# Mutating a nanobody against a Gemmatimonadota DUF2914 protein

The target is a DUF2914 domain-containing protein from a Gemmatimonadota bacterium.

Target sequence: MSRALVPILVFATGLASPLGAQEKPVTVDIAVARSVVDRMPVDTASAFPADVGQVACWTAVTGAAGTTIQHVWIQGENEYPVSLNVGGSPWRTWSTKSIPPEWAGEWRVEVRDVAGTVLATARFTVGS

Starting nanobody, numbered sequentially: QVQLVESGGGLVQAGGSLRLSCAASGRTESIAFMGWFRQAPGKERDIVAAIEWRGGGTYYADSVKGRFTISRDNAKNTVYLQMNSLKPEDTAVYYCNALVRQPDSNLLVQSWGQGTQVTVSS

Predicted structure:
């Protein structure tokens, strides 16, 4: 059955590096945290209490300037995609997900490129 | 694996200064961020300051802005916290923290020091 929609707050930063010809693979560093402050992940973890309220997925993307990625929040078969523009290399960007206690359990975020290729995955739990 | 060792804590009068150091060893090339957290008795552990290991980004909690300065020396794999104008409410155990890229993935995972006590007397 479909879960109730929970708002996703999206922030992106505009610190762009000069673009060059890119023949190397795209890389993504990923962290899951309670929040993002000044473009930095704060209180990173892989397990959060049931009353956490909101979780952030922070990424640093290299080699994908001028493209789009997705943060796809996943629990079971439910997918919640967030599209994020990549304005430079390296590029820091993040999304948040409100997770009420009734949505406790195992979660993951997949970072996907426009072709649907999974570039990175972070797993976490909510609840006890 | 990254190991973190703090030093520089102690007892100081209000208005005084201390400098904390945290030396990292092990897989230091994989460090993305270093920072300081603190925990006062009966309180949760709170972020104080953080710094990008390769870059210029810094973060300070509002309660310490203008009084504390985080800096790094990459050649010594060391982060510093200069604490000026100390107040009794700064009394806490201060923990060094690093976000370290795992060998088999893109995931950044925290590594922690043992902590160093800072006590600010009134």
């Amino acid at each position: 059955m479909s879960r109730a929609l929970v708002p996703i707050l999206v922030f992106a930063t505009g610190l762009a590096s000069p673009l060059g010809a890119q023949e190397k693979p795209v890389t993504v560093d990923i962290a899951v945290a309670r929040s993002v402050v000044d473009r930095m992940p704060v209180d990173t973890a892989s397990a959060f209490p049931a009353d956490v309220g909101q979780v952030a997925c922070w990424t640093a993307v290299t080699g994908a300037a001028g493209t789009t990625i997705q943060h796809v929040w996943i629990q079971g078969e439910n997918e919640y995609p967030v599209s994020l523009n990549v304005g430079g290399s390296p590029w820091r960007t993040w999304s948040t997900k409100s997770i009420p206690p009734e949505w406790a359990g195992e979660w993951r975020v997949e970072v996907r490129d426009v072709a649907g290729t999974v570039l990175a995955t972070a797993r976490f739990t909510v609840g006890s | 694996q990254v190991q973190l060792v703090e030093s520089g804590g102690g007892l100081v009068q209000a208005g005084g200064s201390l400098r904390l150091s945290c030396a990292a060893s092990g897989r230091t090339e994989s460090i993305a961020f270093m920072g300081w957290f603190r925990q006062a008795p009966g309180k949760e552990r709170d972020i104080v300051a953080a710094i990008e290991w390769r870059g210029g980004g810094t973060y300070y909690a509002d309660s310490v802005k203008g009084r504390f300065t985080i800096s790094r020396d990459n050649a010594k794999n060391t982060v510093y916290l200069q604490m000026n104008s100390l107040k009794p409410e700064d009394t806490a155990v201060y923990y060094c923290n690093a976000l370290v890229r795992q060998p088999d993935s893109n995931l950044l995972v925290q590594s922690w020091g043992q902590g160093t006590q800072v006590t600010v007397s009134s």

All structures and binding effects here are predicted by computation, not measured.

## Round 1: Thr58His and Arg101Tyr

Should the binder carry Thr58His and Arg101Tyr, its predicted affinity falls. In the starting design, our template, Arg101 in CDR3 forms a salt bridge with the target's Asp29, while Thr58 in CDR2 has no lasting contact. Neutral tyrosine cannot replace that charge pairing, which is the likelier problem, but the variant cannot be placed reliably enough to check.

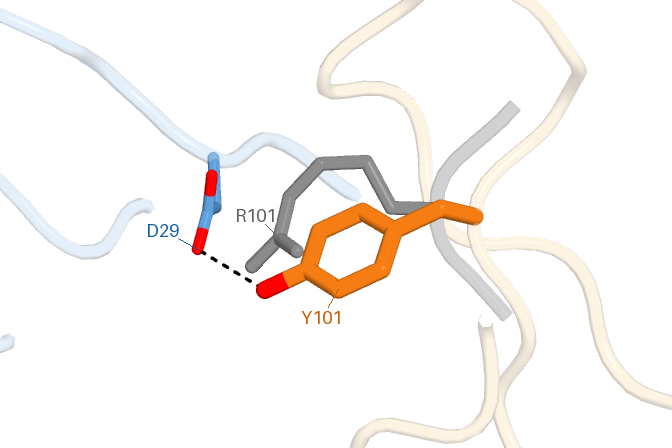
Arg101Tyr beside the target's Asp29, with the old side chain gray, the new one orange and target residues blue. Here and below, any dashes link polar atoms that lie close in one sampled model; a bond that most other predictions lack is treated as absent in the text.

## Round 2: Arg101Lys and Leu107Tyr

Introduced into the template, Arg101Lys and Leu107Tyr produce a predicted loss in binding. Lysine keeps the charge but lacks arginine's broad hydrogen-bonding head. Tyrosine brings a bulky ring to where CDR3's Leu107 lies against the target's Ile30 and Ala31. With no dependable model of the complex, either could be responsible.

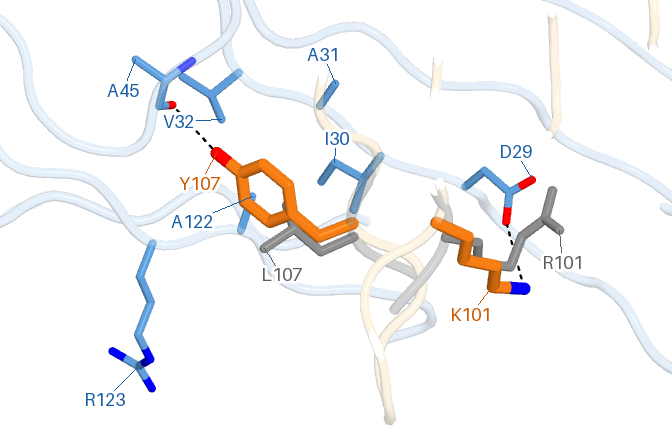
Leu107Tyr and Arg101Lys near the target's Asp29, Ile30, Ala31 and Ala122.

## Round 3: Arg54Ser and Asp104Gly

If Arg54Ser and Asp104Gly are made, binding is predicted to be better. Neither position, in CDR2 and CDR3 respectively, holds a steady contact before or after. Elsewhere, the binder's Phe37 now meets the target's Val42, and its Gln110 gains hydrogen bonds to the backbone of target residues Asp43 and Thr44. The effect looks indirect, perhaps through loop shape, and cannot be assigned to one mutation. Both enter the template.

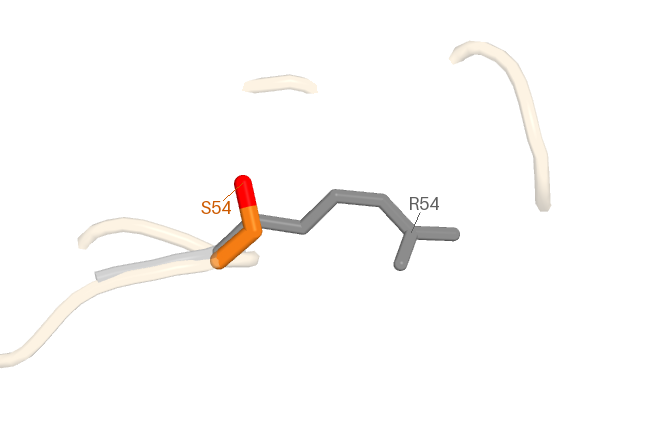
Arg54Ser, with the old binder laid onto the new pose and no target residue close enough to draw.

## Round 4: Leu107Asp and Val109Asp

With Leu107Asp and Val109Asp, the complex is predicted to form far less readily, and its arrangement becomes uncertain. In the template, Leu107 grazes the target's Ile30, Ala31 and Ala122, and Val109 grazes its Thr44. Even light contacts can be costly places for a charge: these aspartates would probably shed water without finding a compensating partner.

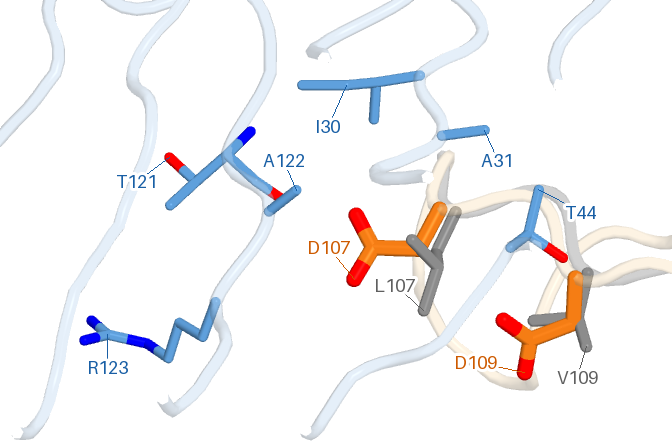
Leu107Asp and Val109Asp near the target's Ile30, Ala31, Thr44 and Ala122.

## Round 5: Arg101Gln and Leu108Phe

Predicted affinity for Arg101Gln with Leu108Phe: severely compromised. Glutamine gives up the charge that pairs with the target's Asp29. Leu108 in CDR3 rests against the target's Asp29 and Trp58 and makes a backbone-to-backbone hydrogen bond with its Ile30. Changing both residues may unsettle this stretch of the loop, though no trustworthy pose emerges.

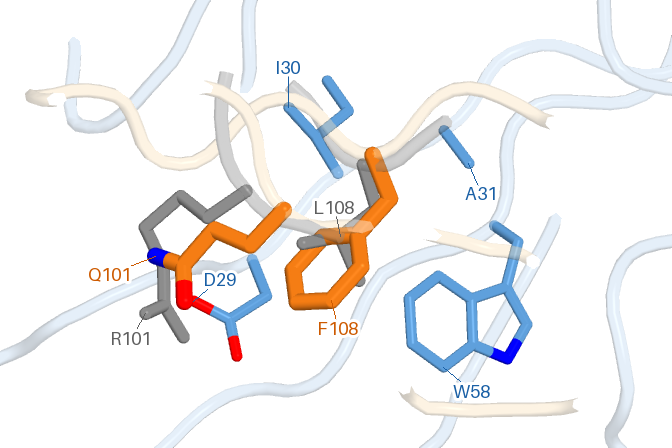
Leu108Phe and Arg101Gln beside the target's Asp29, Ile30, Ala31 and Trp58.

## Round 6: Phe33Leu and Arg101Gly

One would expect the Phe33Leu and Arg101Gly variant to bind more weakly than the template. In CDR1, Phe33 lies against the target's Met40, Trp58 and Arg92; leucine keeps Met40 and Trp58 but misses Arg92. Gly101 loses the salt bridge. The binder's Leu99 and Leu108 pick up packing with the target's Trp58 and Ile30 respectively, apparently too little to compensate.

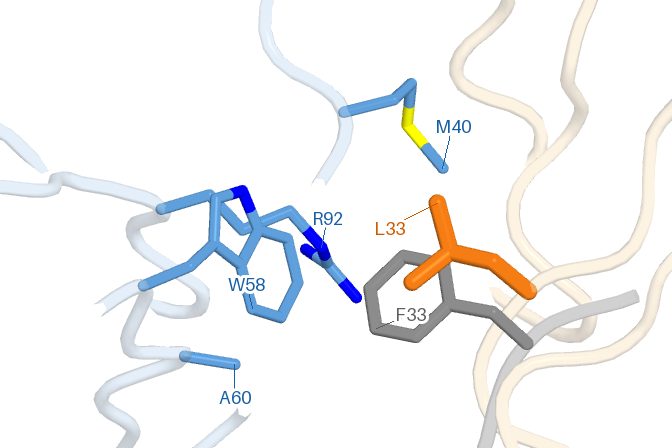
Phe33Leu among the target's Met40, Trp58, Ala60 and Arg92.

## Round 7: Leu108Phe and Gln110Glu

Should the binder carry Leu108Phe and Gln110Glu, its predicted affinity drops sharply. Gln110 in CDR3 hydrogen-bonds to the target backbone at Pro41, Asp43 and Thr44. Glutamate's side chain cannot donate such bonds, and it brings negative charge near Asp43. The ring at 108 may also fit poorly, but the binder's placement is too uncertain to separate the causes.

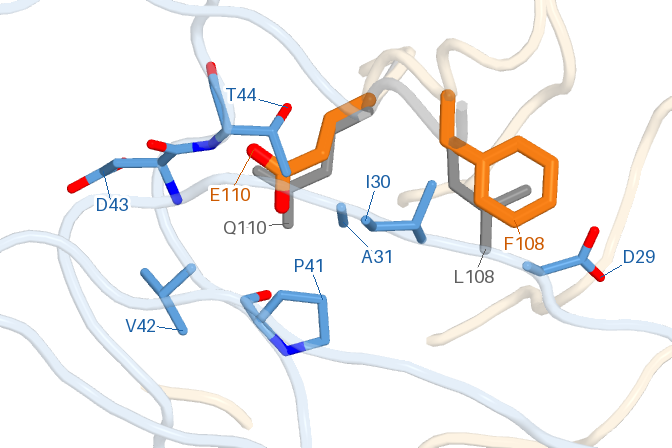
Gln110Glu and Leu108Phe, laid onto the earlier design's pose, near the target's Asp29 to Ala31 and Pro41 to Thr44.

## Round 8: Ala50Lys and Leu108Ile

Introduced into the template, Ala50Lys and Leu108Ile produce a large predicted loss, leaving no convincing binding mode. Ala50 in CDR2 touches the target's Met40, a greasy neighbor for a long, charged lysine. Isoleucine branches closer to the backbone than leucine, which might disturb position 108's hydrogen bond to the target's Ile30.

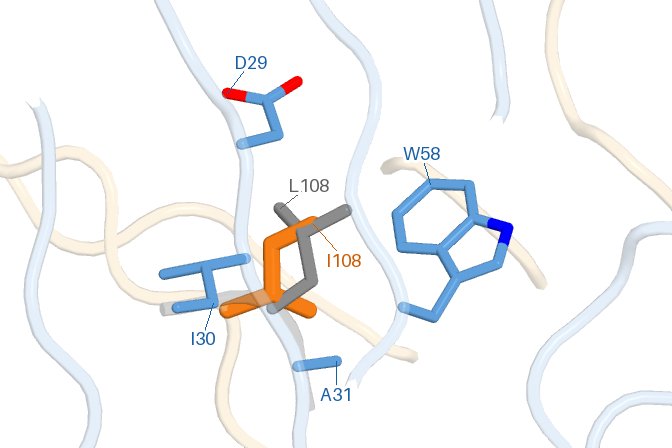
Leu108Ile beside the target's Asp29, Ile30, Ala31 and Trp58.

## Round 9: Leu99Met and Arg101Phe

If Leu99Met and Arg101Phe are made, binding is predicted to be much poorer. Leu99 in CDR3 sits against the target's Pro41, and methionine is a fairly mild replacement. Phenylalanine offers the target's Asp29 no charge partner, making it the stronger suspect, although the complex is too poorly defined to confirm this.

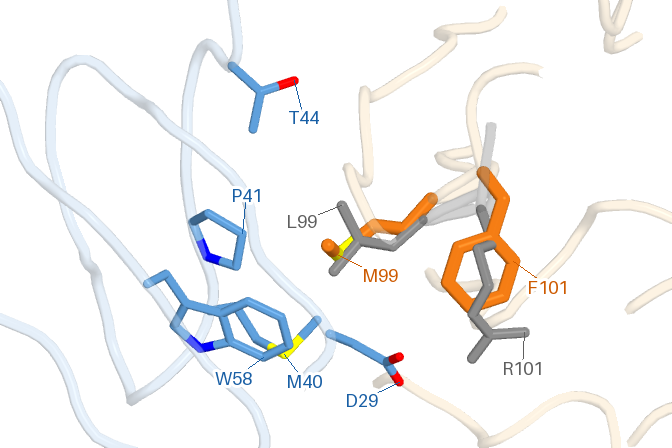
Leu99Met and Arg101Phe near the target's Asp29, Met40, Pro41 and Trp58.

## Round 10: Ala50Pro and Leu108Tyr

With Ala50Pro and Leu108Tyr, the complex is predicted to form less readily. Pro50 still touches the target's Met40. Tyr108 keeps the backbone bond to the target's Ile30 and adds a hydrogen bond to Asp29, so a ring can fit here, but it loses Trp58. The binder's Ile47 and Asn106 also let go of the target's Met40 and Ala120 respectively. The lost packing seems to outweigh the new bond.

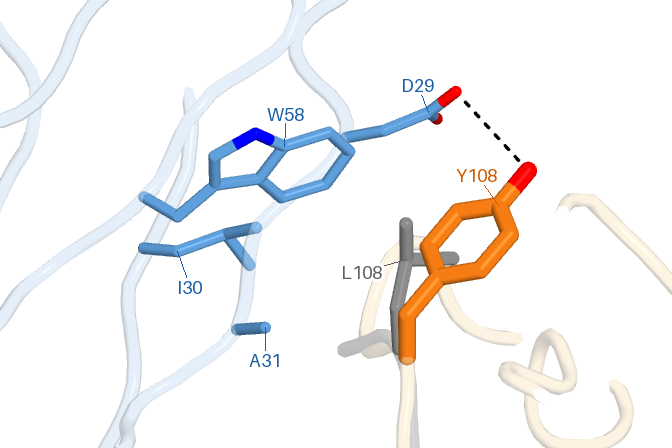
Leu108Tyr beside the target's Asp29, Ile30, Ala31 and Trp58.

## Round 11: Ala32Trp and Gln110Ser

Predicted affinity for Ala32Trp with Gln110Ser: improved. Ala32 in CDR1 has no steady contact, whereas tryptophan spreads across the target's Asp29, Trp58 and Ala60 and hydrogen-bonds to Asp29. Ser110 trades glutamine's network for a hydrogen bond to the target's Thr44.

The pose shifts, bringing binder residues Phe33, Ile47 and Tyr59 against the target's Pro41, Val42 and Val37 respectively. Meanwhile the binder's Phe37 leaves Val42, and its Ile47 and Ala50 leave Met40. The indole, combining a broad face with a hydrogen-bond donor, plausibly drives the gain, but it is not tested alone. Both mutations join the template.

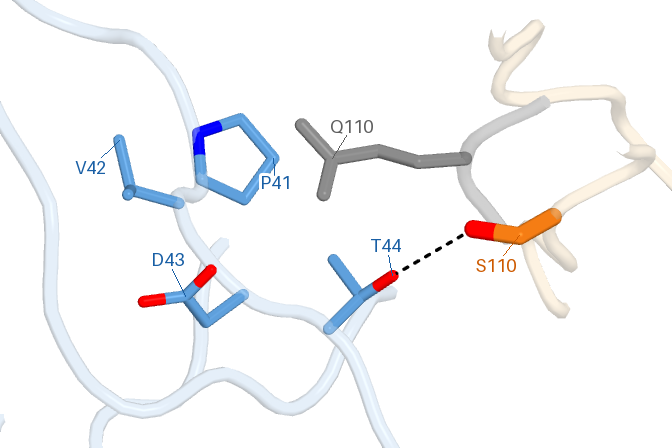
Gln110Ser beside the target's Pro41, Val42, Asp43 and Thr44.

## Round 12: Phe33His and Ile51Thr

One would expect the Phe33His and Ile51Thr variant to bind more weakly than the template. The smaller, more polar His33 retains the target's Met40 and Trp58 but loses Pro41. In CDR2, Thr51 gives up isoleucine's faint contact with Met40. The binder's Trp32 also stops packing against the target's Asp29. Despite gains at binder positions 37, 99 and 110, this suggests the patch prefers a larger ring at 33.

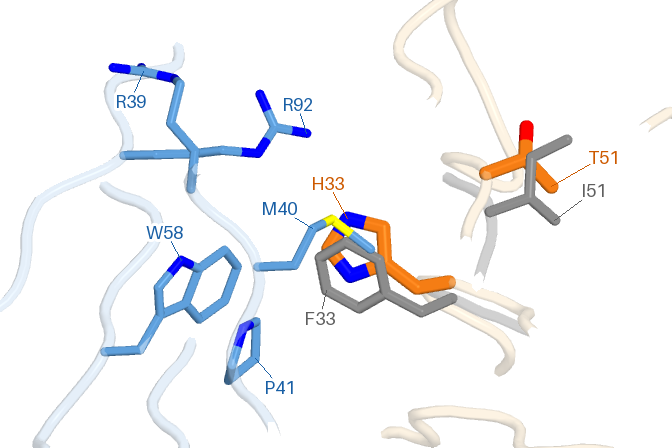
Phe33His and Ile51Thr near the target's Met40, Pro41, Trp58 and Arg92.

## Round 13: Trp32Leu and Gly57Asn

Should the binder carry Trp32Leu and Gly57Asn, its predicted affinity falls. Leu32 only brushes the target's Asp29, losing the hydrogen bond and the packing with Trp58 and Ala60. In CDR2, Asn57 loses glycine's marginal contact with the target's Met40. The pose moves, and the contacts that binder residues Phe33, Ile47 and Tyr59 gained in round 11 disappear, consistent with tryptophan supporting that orientation.

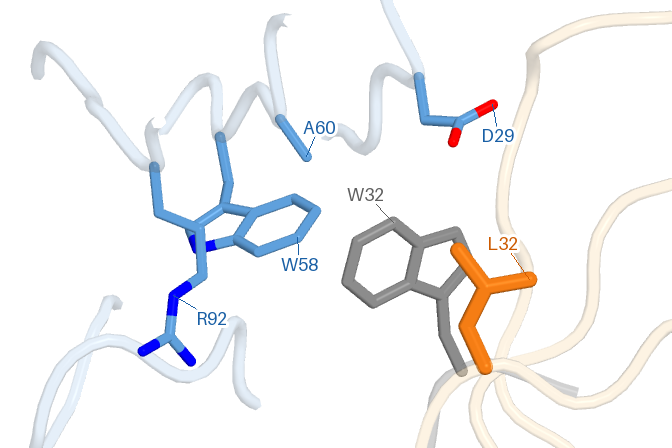
Trp32Leu near the target's Asp29, Trp58, Ala60 and Arg92.

## Round 14: Phe33Tyr and Asn106Gly

Introduced into the template, Phe33Tyr and Asn106Gly produce a predicted gain in binding. Tyr33 preserves the ring's contacts with the target's Met40, Pro41 and Trp58, and adds hydrogen bonds to Arg92 and the Arg39 backbone. In CDR3, Gly106 surrenders asparagine's contacts with the target's Val28 and Ala120 but keeps the backbone bond to Ile30. The added hydroxyl is the more visible explanation, though glycine's flexibility could contribute. Both are carried forward.

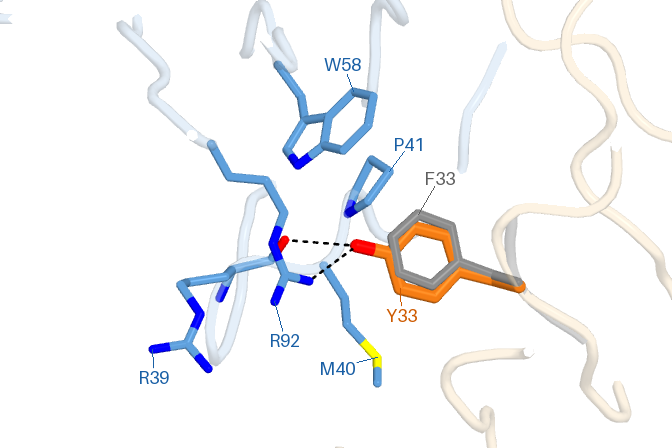
Phe33Tyr among the target's Arg39, Met40, Pro41, Trp58 and Arg92.

## Round 15: Trp32Leu and Gly106Asn

If Trp32Leu and Gly106Asn are made, binding is predicted to be far poorer. Asn106 regains its hydrogen bond and packing with the target's Val28, but Leu32 again merely skims Asp29. The pose shifts: the binder's Tyr33 loses the target's Arg39 and Pro41, and its Ile47 loses Val42. New CDR3 contacts do not make up for this. The resemblance to round 13 points toward the missing tryptophan.

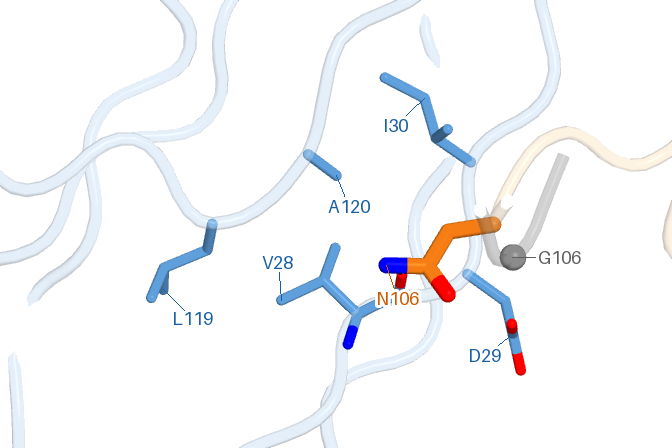
Gly106Asn near the target's Val28, Asp29, Ile30 and Ala120.

## The final design

The best design is the round 14 template, carrying Ala32Trp, Phe33Tyr, Arg54Ser, Asp104Gly, Asn106Gly and Gln110Ser. It is predicted to bind far better than the start, with a confidently modelled interface.

Final sequence: QVQLVESGGGLVQAGGSLRLSCAASGRTESIWYMGWFRQAPGKERDIVAAIEWSGGGTYYADSVKGRFTISRDNAKNTVYLQMNSLKPEDTAVYYCNALVRQPGSGLLVSSWGQGTQVTVSS

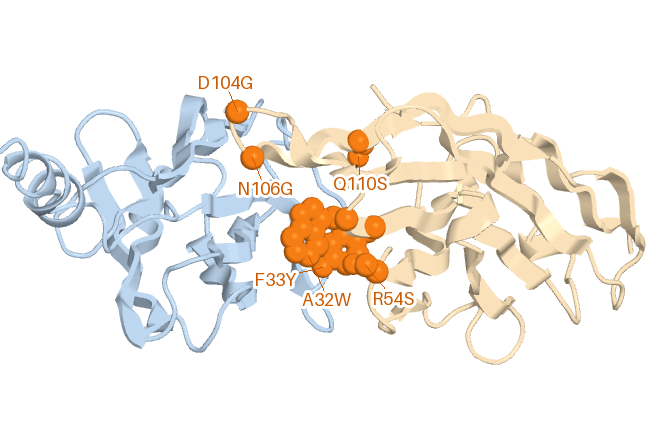
The final complex, with the target pale blue, the binder pale orange and side chains that differ from the start as orange spheres.

## What this target wants from a binder

The predictions favor large aromatics that also hydrogen-bond in CDR1: tryptophan at 32 for the target's Asp29, Trp58 and Ala60, and tyrosine at 33 for its Arg39, Met40, Pro41, Trp58 and Arg92. They also favor complementary charges, with the binder's Arg101 paired to Asp29 and its Glu52 to Arg92.

In CDR3, positions 106 and 108 hydrogen-bond through their backbones to the target's Ile30, and glycine suffices at 106. Leucines at 107 and 108 cover the target's Ile30, Ala31 and Trp58. The binder's Ile47, Tyr59 and Leu99 add packing against the target's Val42, Val37 and Thr44 respectively.

Because mutations were always paired, individual blame remains an inference. Still, the predictions argue against shrinking the CDR1 aromatics, replacing Arg101 or Leu108, placing acids at 107, 109 or 110, and putting lysine at 50 beside the target's Met40.